Q: An arginine of the electron transporter SenC, from Chloroflexota, meets both helices of a 63-residue minibinder.

The target sequence is: MLRKALLAGALLLAGCRSHTFAGTEFPGAPPAAEIVLTAHTGETFRLSDSKDKLTLLFFGYTNCPDICPATLGVATQMLERLGNDAGRVQFLFVTSDPERDTPAVLAQYVARFHPNVIGLTGTADALKAVEGAYGGMSEVEAHNNGDTSAAYEVGHTSRVYLIDARGVLRLAYLAGVSAGDLLADIQYLLSA

The binder starts as: SKWEELFFKILADYRDDNKKAQEEYEASGGGSEEALEKKLEKLKEADKKYFEDLKEMRKKRRQ

Predicted complex (target, then binder):
């Protein structure tokens, strides 16, 4: 009598999955745009090769004075807190300054943060196309919020995108997301 | 540069705060809800301090 009532209660609670994302969910859960770029190792990176990983994506450059390194610091702590699960997560740092940010420059830069941070560069046209594909989605998100200052902030605000292991663009974050909030979303998605 | 050096000092302190929180958790035996909650509070404080230190650095740089 006692054990059956307790098991029924526990089973009902275990069946409820509740998580509020710190990131903003993309409506319609669109497929992530393909990325084919040159990694800091000199090898070709293809996002489609990462089907078994959660991917974070950030556009910046190594000569960025604060927002880029600040964001990479957040990523570093999130990856360190993941421990053994860090191998299931990668962080893409895609340069917007390919003339300065060669693979060798990116390699030295990302090494100061975490091994799972991958610096990406390429031709100006390839980088512009990737940035445009993800930036267009961000502009639609800001416009749908009805905030006239959002269009102004898009020009000055970098975002972190989260792509799940199935290649679906799930979440976007504004710069300034904490490592704890980012980790909670990632741990939830990894357990699902 | 001076600001790059300051940033990497802030990052090193941030990483050290995380490492200390984990070490204290492990030293407590690492199994109780109380030990886990204490670790999570220390990590939240480390996150807050990181952003506060960055804000101070930016303020000094703009002056």
């Amino acid at each position: 009598m006692l054990r059956k009532a307790l098991l029924a209660g526990a089973l009902l609670l275990a069946g409820c999955r509740s998580h509020t994302f710190a990131g903003t969910e993309f409506p319609g859960a669109p497929p992530a745009a393909e990325i084919v770029l040159t990694a800091h190792t000199g090898e070709t990176f293809r996002l489609s090769d990462s089907k078994d990983k959660l991917t974070l994506l950030f556009f910046g450059y190594t000569n960025c004075p604060d927002i880029c390194p600040a964001t990479l610091g957040v990523a570093t702590q999130m990856l360190e807190r993941l421990g053994n699960d860090a191998g299931r997560v990668q962080f893409l740092f895609v340069t917007s300054d390919p003339e300065r940010d060669t693979p060798a420059v990116l390699a030295q830069y990302v090494a100061r943060f975490h091994p799972n941070v991958i610096g990406l560069t390429g031709t100006a046209d390839a980088l512009k196309a990737v940035e445009g594909a993800y930036g267009g989605m961000s502009e639609v998100e800001a416009h749908n919020n009805g905030d006239t200052s959002a269009a102004y902030e898009v020009g000055h605000t970098s975002r972190v995108y989260l792509i799940d292991a199935r290649g679906v663009l799930r979440l976007a974050y504004l710069a300034g997301v904490s490592a704890g909030d980012l980790l909670a979303d990632i741990q939830y998605l990894l357990s699902a | 540069s001076k600001w790059e050096e300051l940033f990497f000092k802030i990052l090193a302190d941030y990483r050290d705060d995380n490492k200390k929180a984990q070490e204290e958790y492990e030293a407590s035996g690492g199994g109780s809800e109380e030990a886990l909650e204490k670790k999570l509070e220390k990590l939240k404080e480390a996150d807050k301090k990181y952003f506060e230190d960055l804000k101070e650095m930016r303020k000094k740089r703009r002056q």

What surrounds that arginine?

A: The structures are model-generated, and every effect on binding is predicted from them rather than measured. The target's Arg81 forms a salt bridge with the binder's Asp47 and a hydrogen bond with its Asn18. The site also offers nonpolar surface at Pro69, Ala70, Val74 and Phe113, and charges at Asp66, Glu80 and Arg112.

Q: What does the first trial, Arg61Leu, do?

A: It is predicted to be beneficial and becomes the running best. Near the end of the binder's second helix, Arg61 forms a salt bridge with the target's Asp66, whereas leucine has no lasting contact. However, the binder's Trp3 now rests against the target's Pro65 and Pro69, which may outweigh that loss.

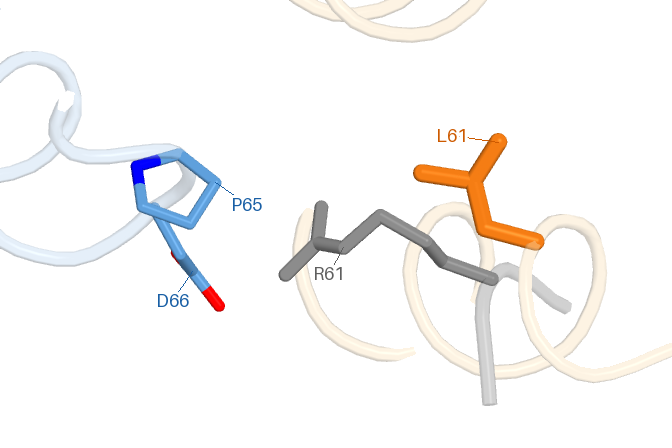
Arg61Leu is shown with the old side chain gray, the new one orange, and the target's Pro65 and Asp66 blue. Here and below, any dashes link polar atoms that lie close in one sampled model; the discussion ignores those that don't recur across predictions.

Q: What about Leu11Glu with Leu43Ile?

A: Predicted binding is far weaker. Leu11, in the first helix, lies against the target's Phe113, and Leu43, in the second, against its Arg81. The variant cannot be placed reliably. Burying a charge beside an aromatic ring is a plausible cost, but either mutation could be responsible.

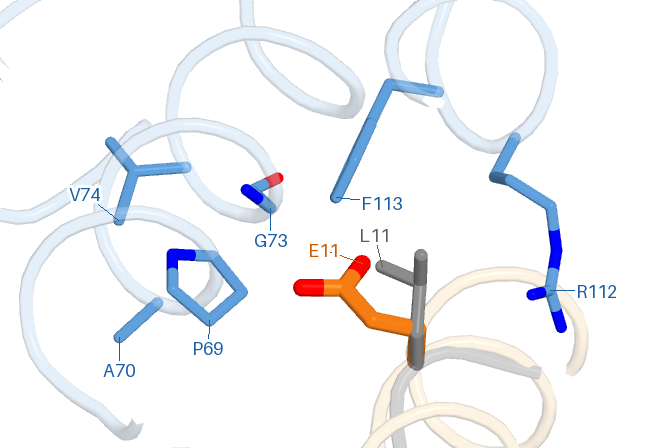
Leu11Glu is overlaid on the earlier pose, with the target's Pro69, Ala70, Gly73, Val74, Arg112 and Phe113.

Q: How does Asp47Asn fare?

A: It ranks far lower, with no dependable binding arrangement. Besides pairing with the target's Arg81, Asp47 in the second helix touches Ser178 and hydrogen-bonds to the backbone of Gly180. Asparagine is similar in size but uncharged, so the negative charge probably matters here.

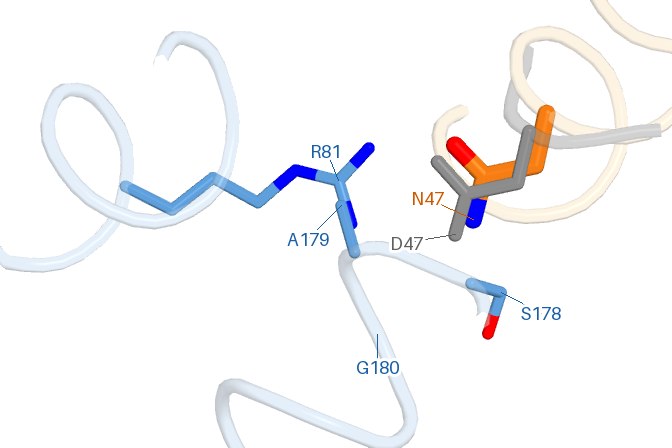
Asp47Asn is overlaid on the earlier pose, beside the target's Arg81, Ser178, Ala179 and Gly180.

Q: And Asn18Leu together with Asp47Leu?

A: That is a much poorer predicted binder, and its position on the target is uncertain. Asn18, in the first helix, hydrogen-bonds to the target's Gln77 and Arg81. Leucine side chains can replace neither those bonds nor Asp47's salt bridge, suggesting that this patch needs polar partners, though the two effects are not separated.

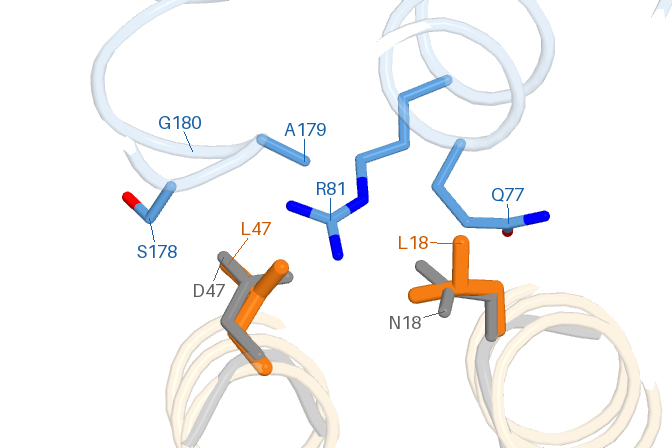
Asp47Leu and Asn18Leu are set on the earlier pose, near the target's Gln77, Arg81, Ser178 and Gly180.

Q: What happens with Phe8Gln and Phe51Tyr?

A: The pair is predicted to be strongly deleterious. Phe8, in the first helix, lies against the target's Arg112 and Phe113, while Phe51, in the second, covers its Val74, Gly176 and Ser178. No convincing complex emerges for the variant. Losing one ring or adding a hydroxyl to the other could disturb the fit, and this trial cannot say which.

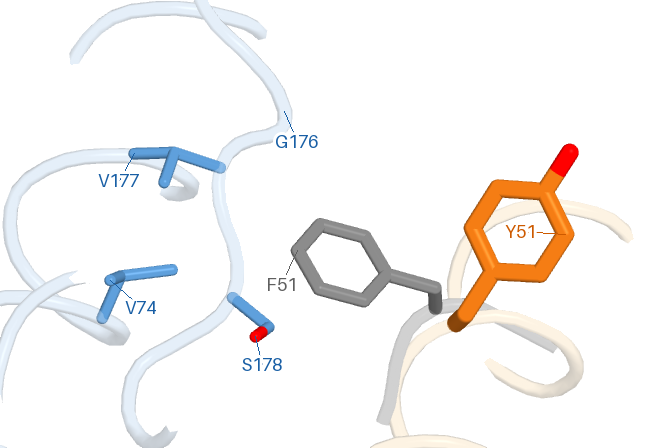
Phe51Tyr is set on the earlier pose, with the target's Val74, Gly176, Val177 and Ser178.

Q: How about Glu4Asp with Phe51Ile?

A: It is predicted to bind far worse. Glu4, early in the first helix, only grazes the target's Arg112, and the shorter aspartate holds no contact. Isoleucine loses Phe51's packing, although the binder's Arg15 gains contact with the target's Thr76. The lost packing may contribute, but neither mutation is isolated.

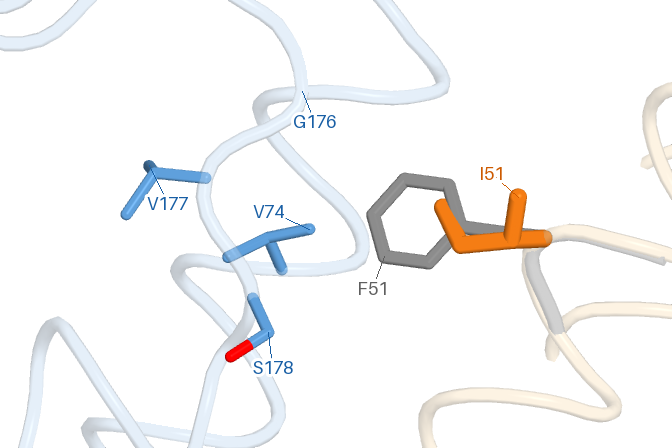
Phe51Ile appears with the target's Val74, Gly176, Val177 and Ser178.

Q: What does Trp3Met do?

A: It ranks much lower, so the running best still carries only Arg61Leu. Near the binder's amino terminus, Trp3 sits against the target's Pro65 and Pro69; with methionine, the binder has no trustworthy placement. Aromatic faces pack well against proline rings, and a narrow, flexible chain is probably a poor substitute.

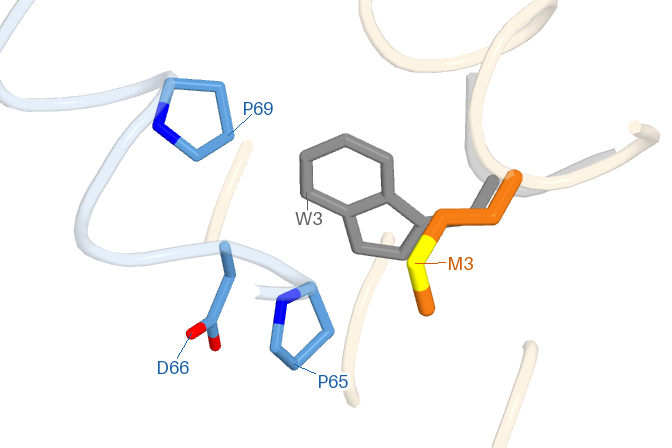
Trp3Met appears with the target's Pro65, Asp66 and Pro69.

Q: And Glu4Gln with Leu40Glu?

A: Predicted binding is stronger, and both mutations join the running best. Gln4 gives up the glancing contact with the target's Arg112, while position 40, in the second helix, has no persistent target contact before or after. The contacts do not explain the gain.

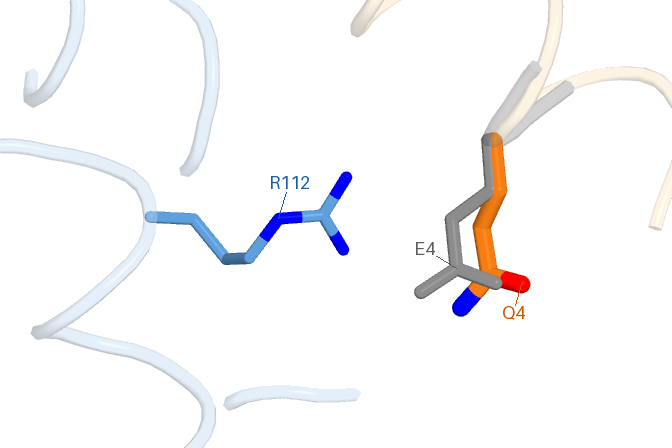
Glu4Gln is shown with the target's Arg112.

Q: What comes of Tyr14Ala?

A: It is a better predicted binder and is carried forward. Tyr14, in the first helix, leans on the target's Gln77, which alanine hardly reaches. The binder's Leu11 gains packing against the target's Gly73, and Arg15 against Thr76 and Glu80. Meanwhile, the binder's Asn18 loses packing against Gln77, as do Tyr50 and Leu54 against Ala70. Removing the bulky ring may let the first helix settle more favorably.

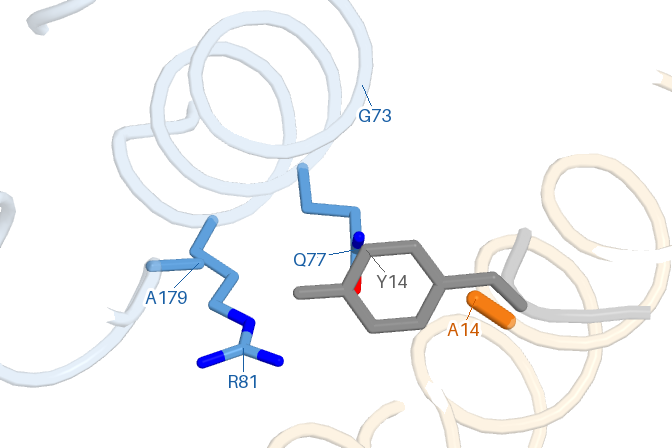
Tyr14Ala is shown with the target's Gly73, Gln77, Arg81 and Ala179.

Q: Where does Asp47Leu with Tyr50Gln rank?

A: Far below the running best, with no reliable docking geometry. Leucine removes the charge facing the target's Arg81. Glutamine replaces a second-helix ring that lies over the target's Gly73 and hydrogen-bonds to the backbone of Ala70. The result fits a need for Asp47, leaving Tyr50's own importance unresolved.

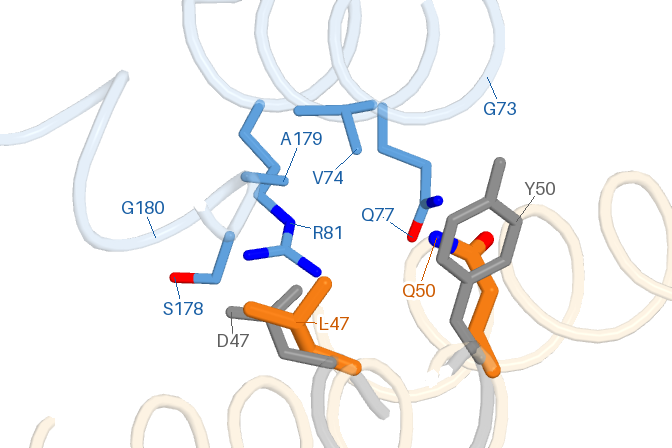
Asp47Leu and Tyr50Gln are overlaid on the earlier pose, near the target's Gly73, Val74, Gln77, Arg81 and Gly180.

Q: What about Leu11Phe with Phe51Asn?

A: Together they are predicted to be neutral, and neither is kept. Phe11 retains leucine's contacts with the target's Gly73 and Phe113 and adds Thr76. Asn51 loses the ring's hold on the target's Val74 and Gly176 to Ser178, and the binder's Arg15 stops packing against Glu80. Phe51's packing therefore seems dispensable here, unless Phe11 compensates.

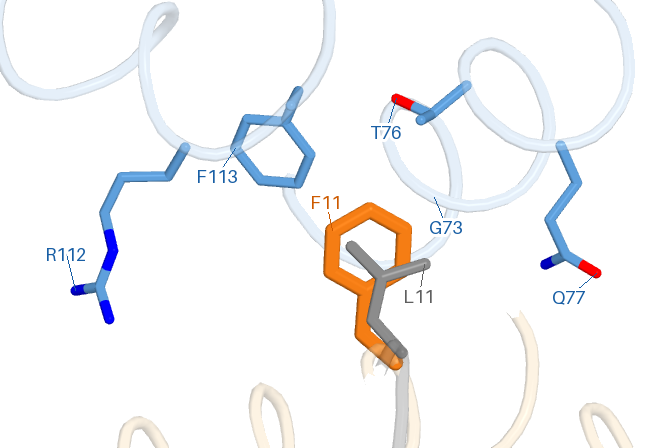
Leu11Phe appears with the target's Gly73, Thr76, Gln77, Arg112 and Phe113.

Q: And Glu40Leu with Phe51Glu?

A: Predicted binding is about the same, so the running best stands. Position 40 returns to leucine and still makes no stable contact, while Glu51 lets go of the target's Val74 and the neighboring loop. Again the ring looks optional, so the earlier drop involving isoleucine may reflect Glu4Asp, isoleucine's branched shape or the different background.

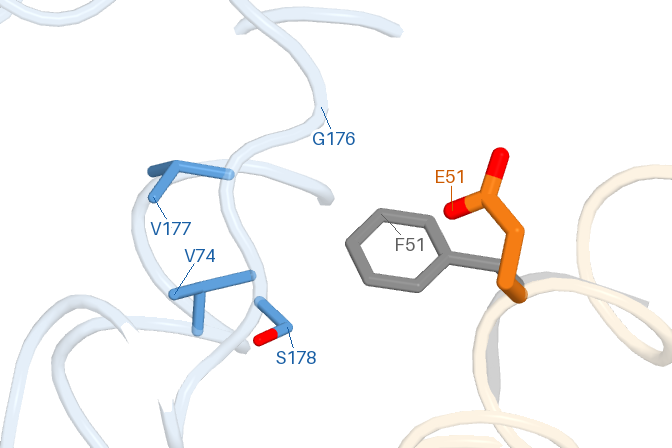
Phe51Glu is shown with the target's Val74, Gly176, Val177 and Ser178.

Q: What does Phe51Tyr do alone?

A: It ranks about level and is not adopted. Tyrosine keeps the packing against the target's Val74, Gly176 and Val177, loses Ser178, and adds a hydrogen bond to the backbone of Val177. This points toward Phe8Gln as the costly half of the earlier pair, although the running best has changed since.

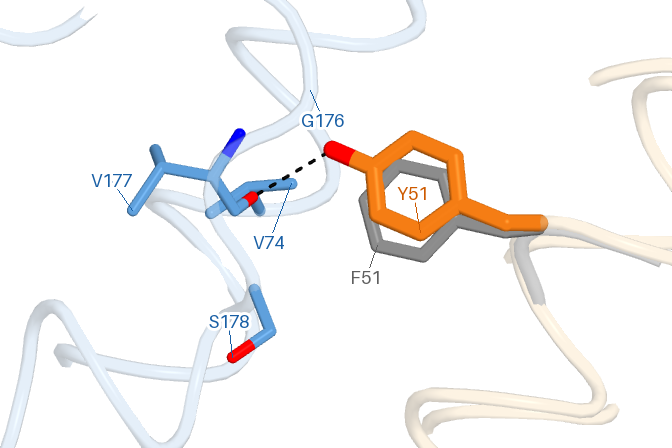
Phe51Tyr appears beside the target's Val74, Gly176, Val177 and Ser178.

Q: And Leu11Phe alone?

A: It is predicted to be neutral, so leucine stays. The larger side chain again adds the target's Thr76 to Gly73 and Phe113, while the binder's Arg15 loses packing against Glu80. These changes may cancel, and they give little reason to think Phe11 masks a large cost from Phe51Asn.

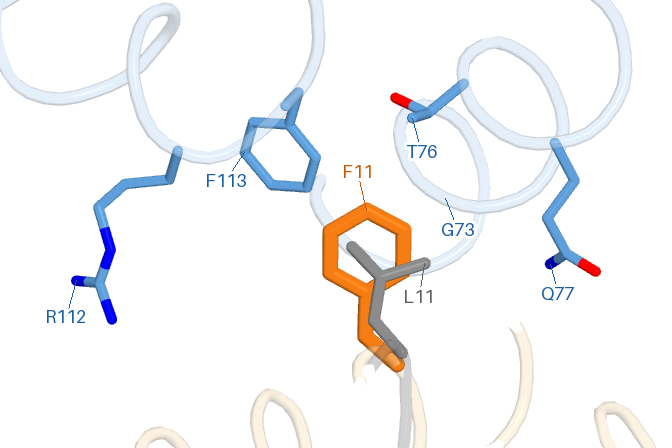
Leu11Phe is shown beside the target's Gly73, Thr76, Gln77, Arg112 and Phe113.

Q: How do Leu43Phe and Arg58Lys fare?

A: Predicted binding is essentially unchanged, and neither second-helix mutation is retained. Phe43 still lies against the target's Arg81 and adds a hydrogen bond to it from its own backbone. Lys58 preserves arginine's packing and salt bridge with the target's Asp66, and the binder's Leu54 regains contact with Ala70. Keeping each position's basic chemistry probably explains the tolerance.

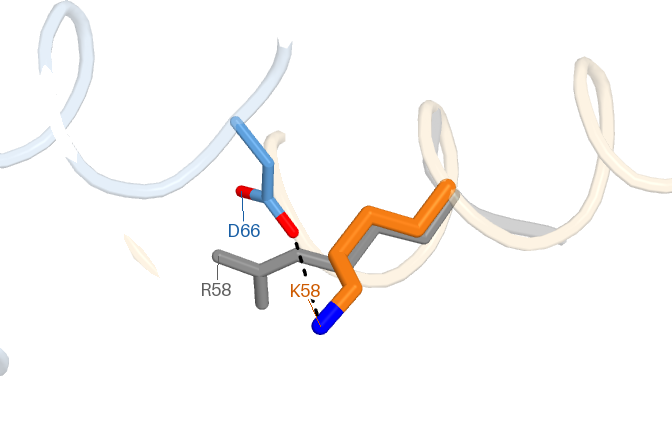
Arg58Lys is shown with the target's Asp66.

Q: Which design is best overall?

A: The one carrying Glu4Gln, Tyr14Ala, Leu40Glu and Arg61Leu. It ranks far higher than the start, and its interface is predicted with confidence.

Its sequence is: SKWQELFFKILADARDDNKKAQEEYEASGGGSEEALEKKEEKLKEADKKYFEDLKEMRKKLRQ

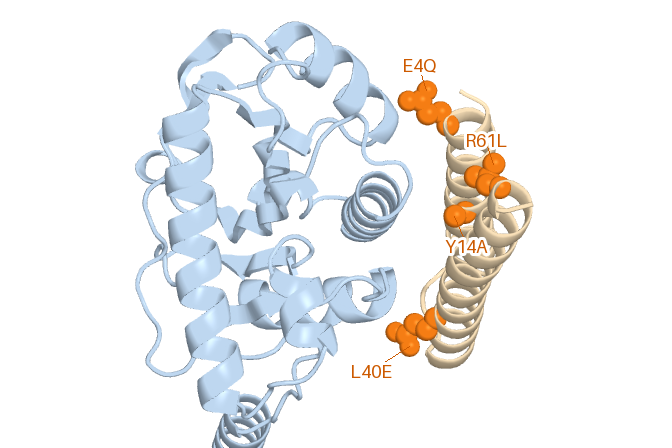
The whole final complex shows the target pale blue, the binder pale orange, and side chains that differ from the start as orange spheres.

Q: What does this target want from a binder?

A: The predictions most clearly favor a negative charge at binder position 47, facing the target's Arg81, and tryptophan at 3, against its Pro65 and Pro69. Paired mutations suggest, less firmly, an aromatic ring at 8 and leucine or phenylalanine at 11 for the target's Phe113. The modelled interface also uses the binder's aromatic Phe7 and Tyr50 around the target's Ala70, hydrogen bonds from Asn18, and positive charges at 15 and 58 for the target's Glu80 and Asp66.

Alanine is favored over tyrosine at binder position 14, and leucine over arginine at 61, while 51 accepts varied side chains in the later designs. The predictions argue against neutralizing Asp47, trading Trp3 for a slimmer chain or, more tentatively, putting polar residues at 8 and 11. An added contact does not by itself mean stronger predicted binding.